Designing a minibinder against a bacterial protein

The target is a protein from Pseudomonadota listed under the name "RNA signal recognition particle 4.5S RNA". Despite that label, it is a chain of amino acids, possibly one domain of something larger.

Target sequence: MTYYDFAVTAVPAANREAYVEHAKEFATIAAAFGPLAIKECWGTDVPEGKITSFPLAVQCKEDEIVCVSMIAWESKAARDAAWGKMMEDPRMQSMAPPFDGSRMIFGGFEEIFSAQ

The site lies mostly toward the target's C-terminal end. It includes a helical stretch carrying W83, M87 and E88, another carrying M92, Q93 and S94, a loop from M95 to D100, and a short helix at G101 to R103 that leads through M104 into a strand bearing F106.

Starting binder, 90 residues: SKKNKLSEYMDKEEFILFKAFFNEIAVKEENGKKVLEFEVENEKGERYIIKVYSKEELKELLEIVEEKRREGKKINPEELIDLFKVELLN

Computed backbone of the complex, before any changes:
Amino acid sequence: MTYYDFAVTAVPAANREAYVEHAKEFATIAAAFGPLAIKECWGTDVPEGKITSFPLAVQCKEDEIVCVSMIAWESKAARDAAWGKMMEDPRMQSMAPPFDGSRMIFGGFEEIFSAQ
Amino acid sequence: SKKNKLSEYMDKEEFILFKAFFNEIAVKEENGKKVLEFEVENEKGERYIIKVYSKEELKELLEIVEEKRREGKKINPEELIDLFKVELLN
């Protein structure tokens, strides 16, 4: 059963280039451990919301952009094993994100349906 | 070498949580003993290292991080001087 990591971040708009380089570095490290796909997305049409929204969920500031990250794994077991190895990589241990990590939300999700 | 394995001290979920607050997490040696180093910047951009020497200290740091996450706040290393060995980097 395909398993996903999703993360939502608030990234300073001025840091877009640094964010892309950060995402590439992460993907380079992660690629050795067998993800099915990695997607890094820059928000361009994200409603502000009133009751709730992506921006509200991450306390997004006026000068920040909401970004969504996804990693697909062939199974939860594969994802857990991969993370166990990734956390030992010195590049992962020293990676400094170009955004406020304390406002990031993240989690693991089991795929319950997929359409061709 | 694999002798300084971070996985001996934390699981994946704890690592991801710590990485949300800390720029670097490393296992080092001081005088033949293991120490975990957590790098973080204060509001002025000054870089600090929080040193963790025991399982009890690691548990305390994790509890602080979990509370900060629930509150939507950052780690201020200067507030931790009474709980941990905290060093300012140049």

The binder meets this surface mainly with its N-terminal loop, first helix and first strand. Each round makes one change to the working design, the best so far, and is judged against it. Nothing here is measured: all structures and effects come from computational prediction.

Round 1 tries F15I, and the binder bearing it is predicted to engage the target far less tightly than the working design does. F15, in the binder's first helix, rests against the target's M87, M92 and Q93. With isoleucine, no reliable bound arrangement emerges. Methionines wrap well around aromatic rings, so a smaller, branched side chain probably cannot fill the same space. F15 stays.

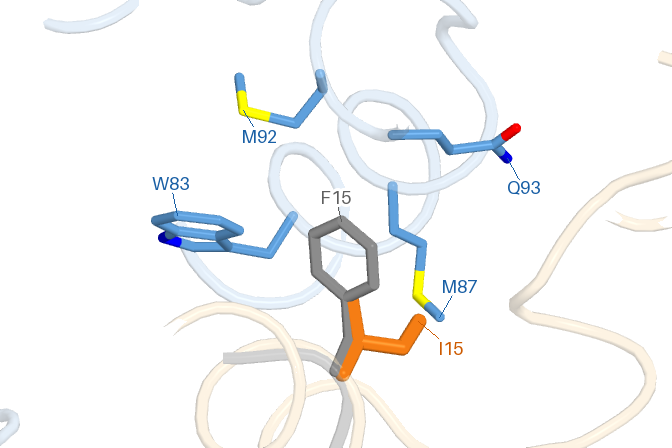
F15I laid onto the earlier design's pose, with the old side chain gray, the new one orange and the target's W83, M87, M92 and Q93 blue. Here and below, any dashes link polar atoms that lie close in one sampled model; the description keeps to bonds found in a majority of the models.

In round 2, once E24R is introduced, the design becomes a tighter binder in the prediction. This first-strand position lies against the target's S94 with either side chain, and no salt bridge appears. The target has more acidic than basic residues, so reversing the charge may help at longer range, though the contacts cannot confirm it. R24 joins the working design.

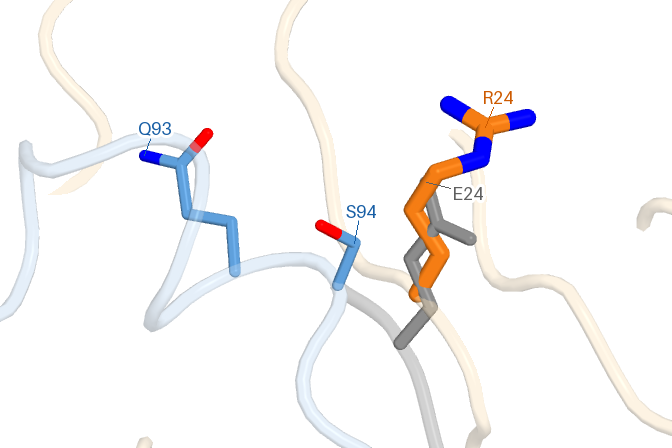
E24R beside the target's Q93 and S94.

Round 3 makes E13D, and the binder is expected to grip the target about as tightly as before. E13, in the first helix, only grazes the target's F106, and the shorter aspartate makes no lasting contact. An acid at the edge of an aromatic ring presumably has little to lose. E13 is retained.

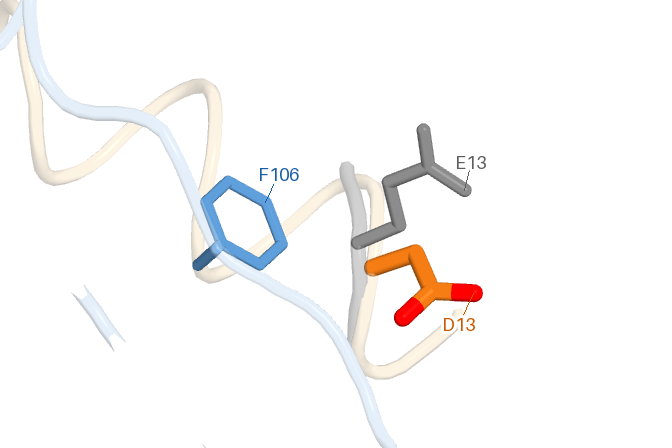
E13D near the target's F106.

In round 4, the K19T variant is predicted to perform on par with the working design. The binder's K19 reaches from the first helix to lie along the target's Q93 and hydrogen bond with the backbone of Q93 and M95. Threonine gives this up and merely brushes M92. The contacts do not explain why the loss costs so little. With nothing gained, K19 remains.

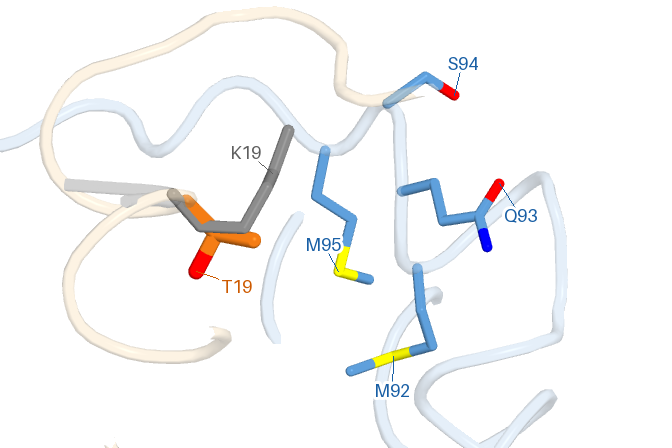
K19T with the target's M92, Q93, S94 and M95.

Round 5 tries A20I, and this binder is modelled as engaging the target less tightly. A20, in the first helix, sits against the target's G101, and isoleucine touches S102 as well. Extra contact need not mean a better fit: isoleucine branches at its first side-chain carbon, which may crowd the surface and is less comfortable in a helix. The change is dropped.

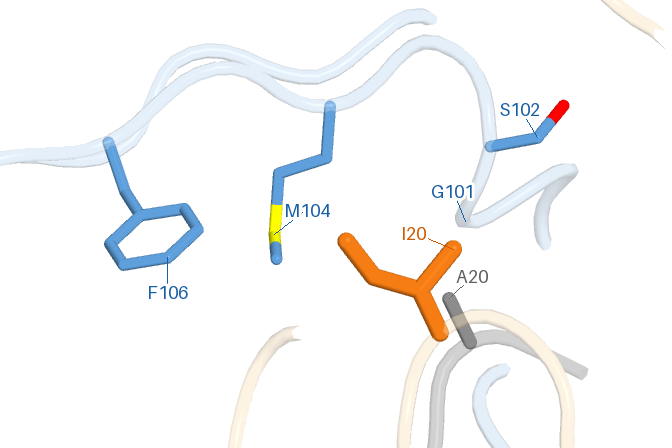
A20I facing the target's G101, S102, M104 and F106.

In round 6, A20L makes the design a tighter predicted binder. Leucine keeps the contact with the target's G101 and extends to M104. Its branch lies one carbon farther out than isoleucine's, which plausibly lets it clear the near surface and reach the nonpolar methionine. Elsewhere, the binder's G72 gains a backbone hydrogen bond to the target's S102, and the binder's K12 is no longer close to the like-charged target residue R79. L20 is carried forward with R24.

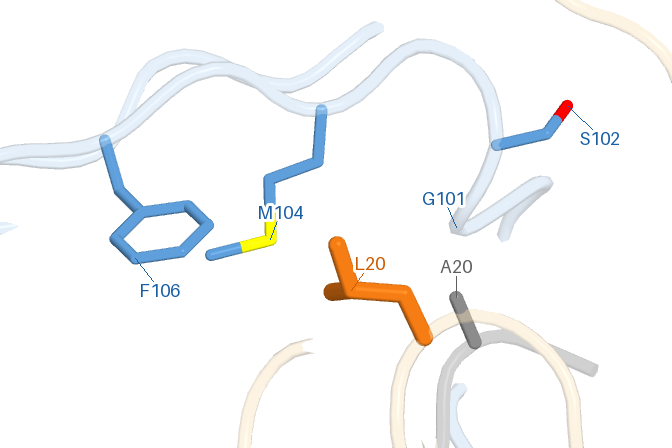
A20L facing the target's G101, S102, M104 and F106.

Round 7 makes K19Q, and the binder is expected to grip far more loosely than the working design. Glutamine hydrogen bonds to the backbone of the target's M92 instead of Q93 and M95, and the binder's K12 again approaches the target's R79. Losing the lysine's bonds is unlikely to be the whole story, since threonine loses them harmlessly. Perhaps the new bond pulls the helix out of place, or the position matters more with L20 present. K19 stays.

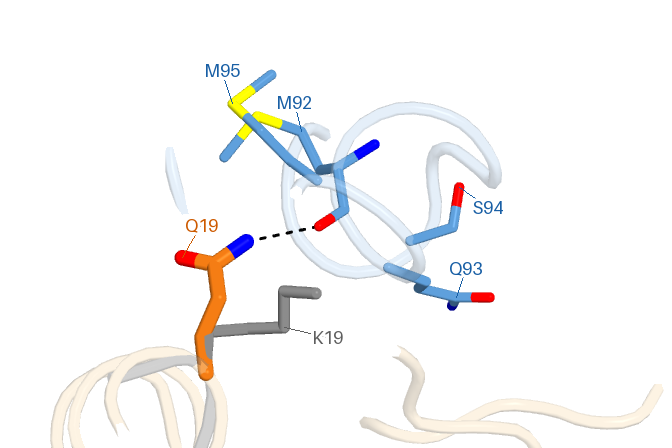
K19Q with the target's M92, Q93, S94 and M95.

In round 8, the R24Q variant performs worse in the prediction. Glutamine still lies against the target's S94, but the binder's G72 loses its bond to S102. Arginine has now outdone both an acidic and a neutral residue with the same partner, suggesting that its positive charge or its length matters. R24 is kept.

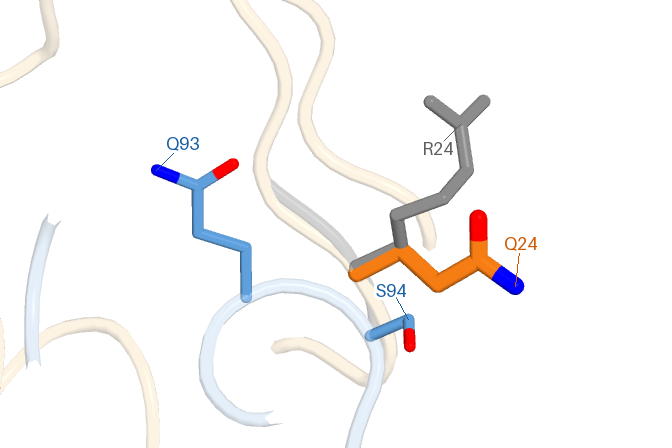
R24Q beside the target's Q93 and S94.

Round 9 tries L20V, and the binder is predicted to engage the target far less tightly. Valine touches the target's G101 and S102, as isoleucine does, and falls short of M104. The binder's G72 loses its hydrogen bond, and its K12 returns toward the target's R79. Both residues that branch near the backbone fare poorly here, supporting the idea that shape counts as well as hydrophobicity. L20 remains.

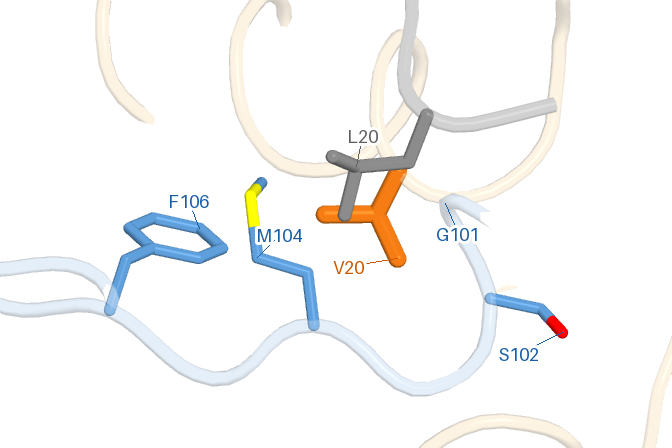
L20V facing the target's G101, S102, M104 and F106.

In round 10, once G72E is introduced, the design becomes a much weaker binder by computation. The backbone bond from this binder loop to the target's S102 disappears, glutamate settles against the target's Q59, and the binder's K12 nears R79 again. Glycine permits backbone angles that other residues resist, and the loop may need that freedom to approach S102. G72 stays.

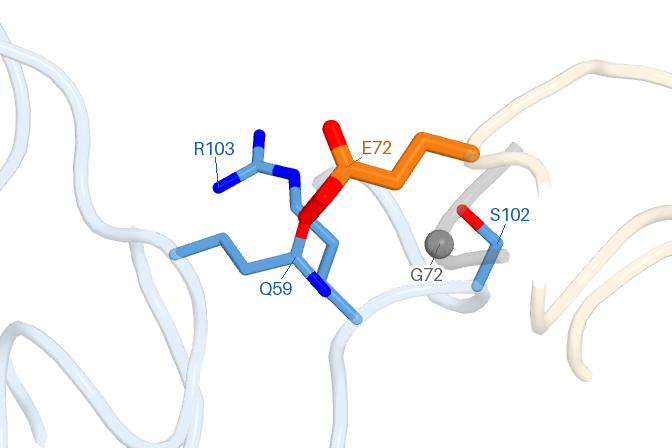
G72E with the target's Q59, S102 and R103.

Round 11 makes N23D, and the expected grip is looser than the working design's. In the binder's first strand, either residue rests on the target's A96. The shape scarcely alters, so the likely cost is placing a negative charge against a nonpolar side chain. A new salt bridge between the binder's K12 and the target's D80 does not make up for it, and the change is discarded.

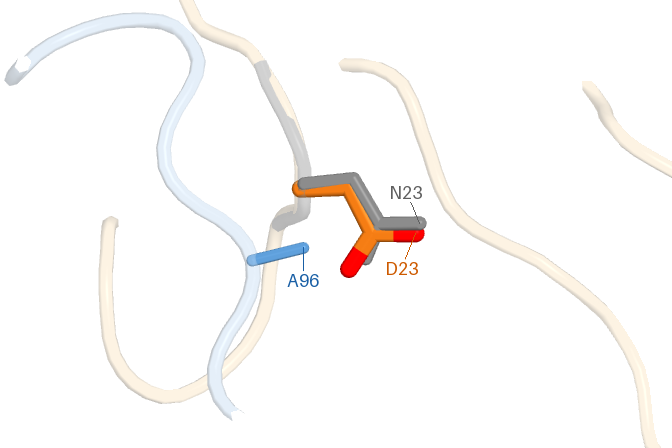
N23D next to the target's A96.

In round 12, the F21V variant is predicted to perform worse. The first-helix ring of F21 covers the target's S102, whereas valine holds no consistent contact. S102 now forms a backbone hydrogen bond with the binder's L20 and loses the one with G72. The large side chain seems to help organize this part of the interface, and F21 is retained.

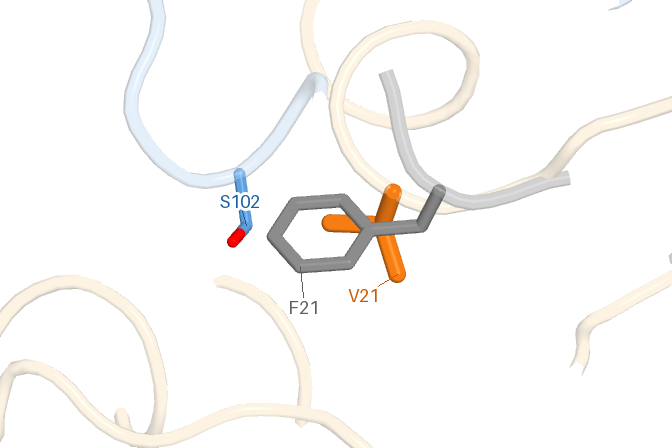
F21V next to the target's S102.

Round 13 tries D11P, and this binder is modelled as engaging the target less tightly. Both residues, in the loop just before the first helix, only skim the target's M87. The binder's K12 pairs with the target's D80, while its G72 loses the bond to S102. Direct contact explains little here; aspartate often caps the start of a helix, and proline may remove that support. D11 stays.

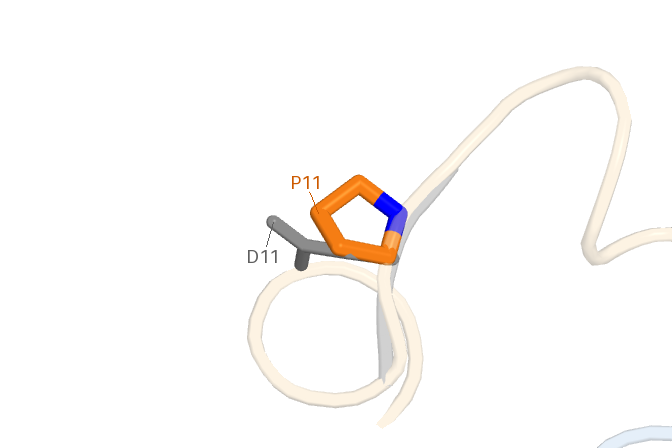
D11P, with no target residue near enough to be drawn.

In round 14, L6Y turns the design into a far weaker predicted binder. L6, in the N-terminal loop, nestles against the target's M87 and Q93 while its backbone hydrogen bonds to E88. With tyrosine, the complex has no dependable modelled arrangement. A bulkier, rigid ring with a polar tip probably does not fit this spot. L6 is kept.

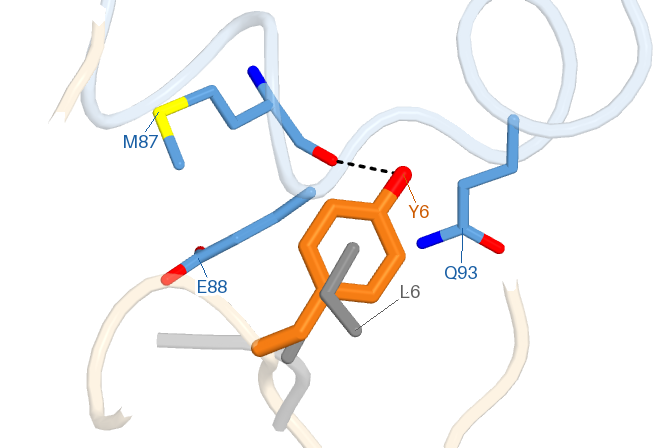
L6Y with the target's M87, E88 and Q93.

Round 15 makes K73M, and the binder is expected to grip more loosely. The loop residue K73 has a backbone hydrogen bond to the target's S102, which methionine only grazes. The neighboring G72 loses its bond too, although the binder's K12 gains the salt bridge to D80. Since a side-chain swap disrupts backbone bonds, the loop has probably shifted. K73 remains.

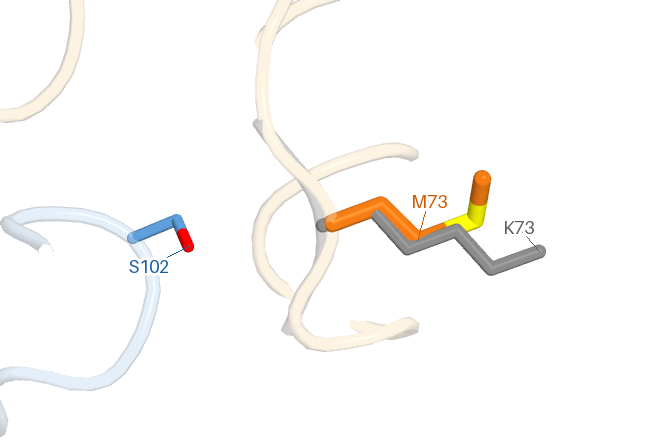
K73M next to the target's S102.

In round 16, the K12P variant is predicted to perform better than the working design. The lysine at the start of the first helix lies against the target's D80 and W83, while proline lies against W83 and M87. Proline is well suited to a helix's first turn, and its compact nonpolar ring plausibly complements tryptophan and methionine. It also removes a charge that in several variants strays near the target's R79. P12 is adopted.

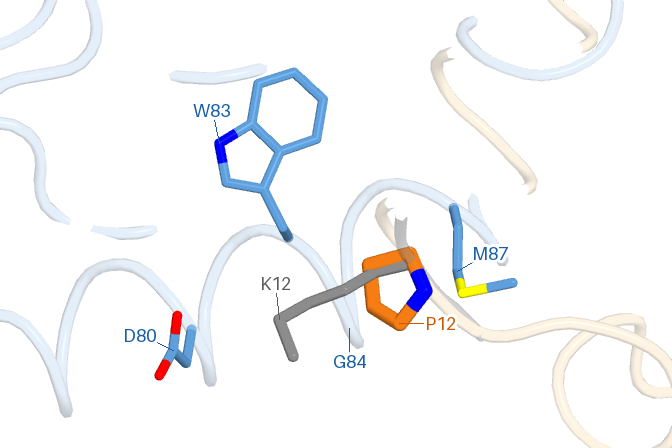
K12P with the target's D80, W83, G84 and M87.

Round 17 tries N23F, and the binder is predicted to engage the target less tightly. Phenylalanine rests on the target's A96 just as asparagine does, and the binder's M10 gains contact with M87. The contacts offer no clear cause, though the ring finds no additional partner to repay its bulk. N23 stays.

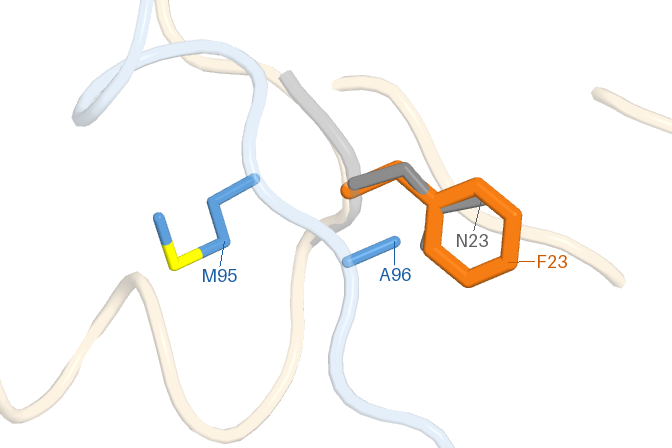
N23F with the target's M95 and A96.

The best design overall carries K12P/A20L/E24R and is predicted to bind far better than the start, with a confidently modelled interface.

Final binder: SKKNKLSEYMDPEEFILFKLFFNRIAVKEENGKKVLEFEVENEKGERYIIKVYSKEELKELLEIVEEKRREGKKINPEELIDLFKVELLN

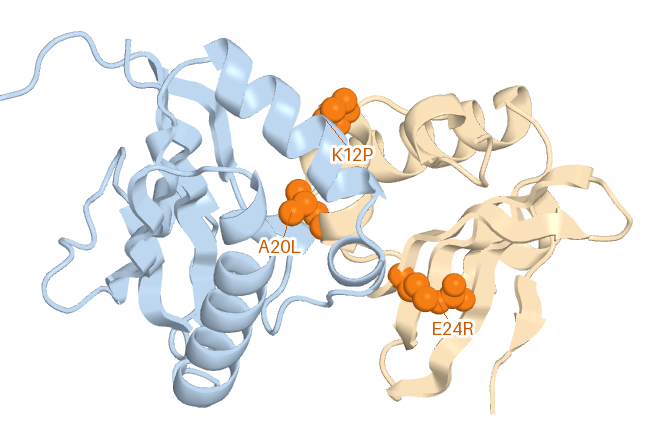
The whole final complex, with the target pale blue, the binder pale orange and the side chains that differ from the start as orange spheres.

The predictions favor a binder that covers the target's W83, M87 and M92 region with well-fitted nonpolar side chains: leucine at 6, proline at 12 and an aromatic ring at 15, with I16 bridging to F106. Around the target's G101 to M104, they favor leucine at 20 to reach the methionine, phenylalanine at 21 over S102, and G72 and K73 in the loop that bonds to that serine. The model also shows the binder's L6 and S7 hydrogen bonding to E88, I25 to the Q93 backbone and R69 to the M104 backbone, though only L6 among these is varied.

Among the polar positions, the predictions prefer arginine at 24, a small neutral amide at 23 and aspartate at 11. Position 13 accepts either acid, and lysine at 19 can give way to threonine in the one setting tried. They count against isoleucine at 15, isoleucine or valine at 20, tyrosine at 6, valine at 21, glutamine at 19, aspartate or phenylalanine at 23, and disturbing the loop at 72 and 73. Proline is favored at 12 but not at 11, a reminder that the right chemistry must also sit at the right position.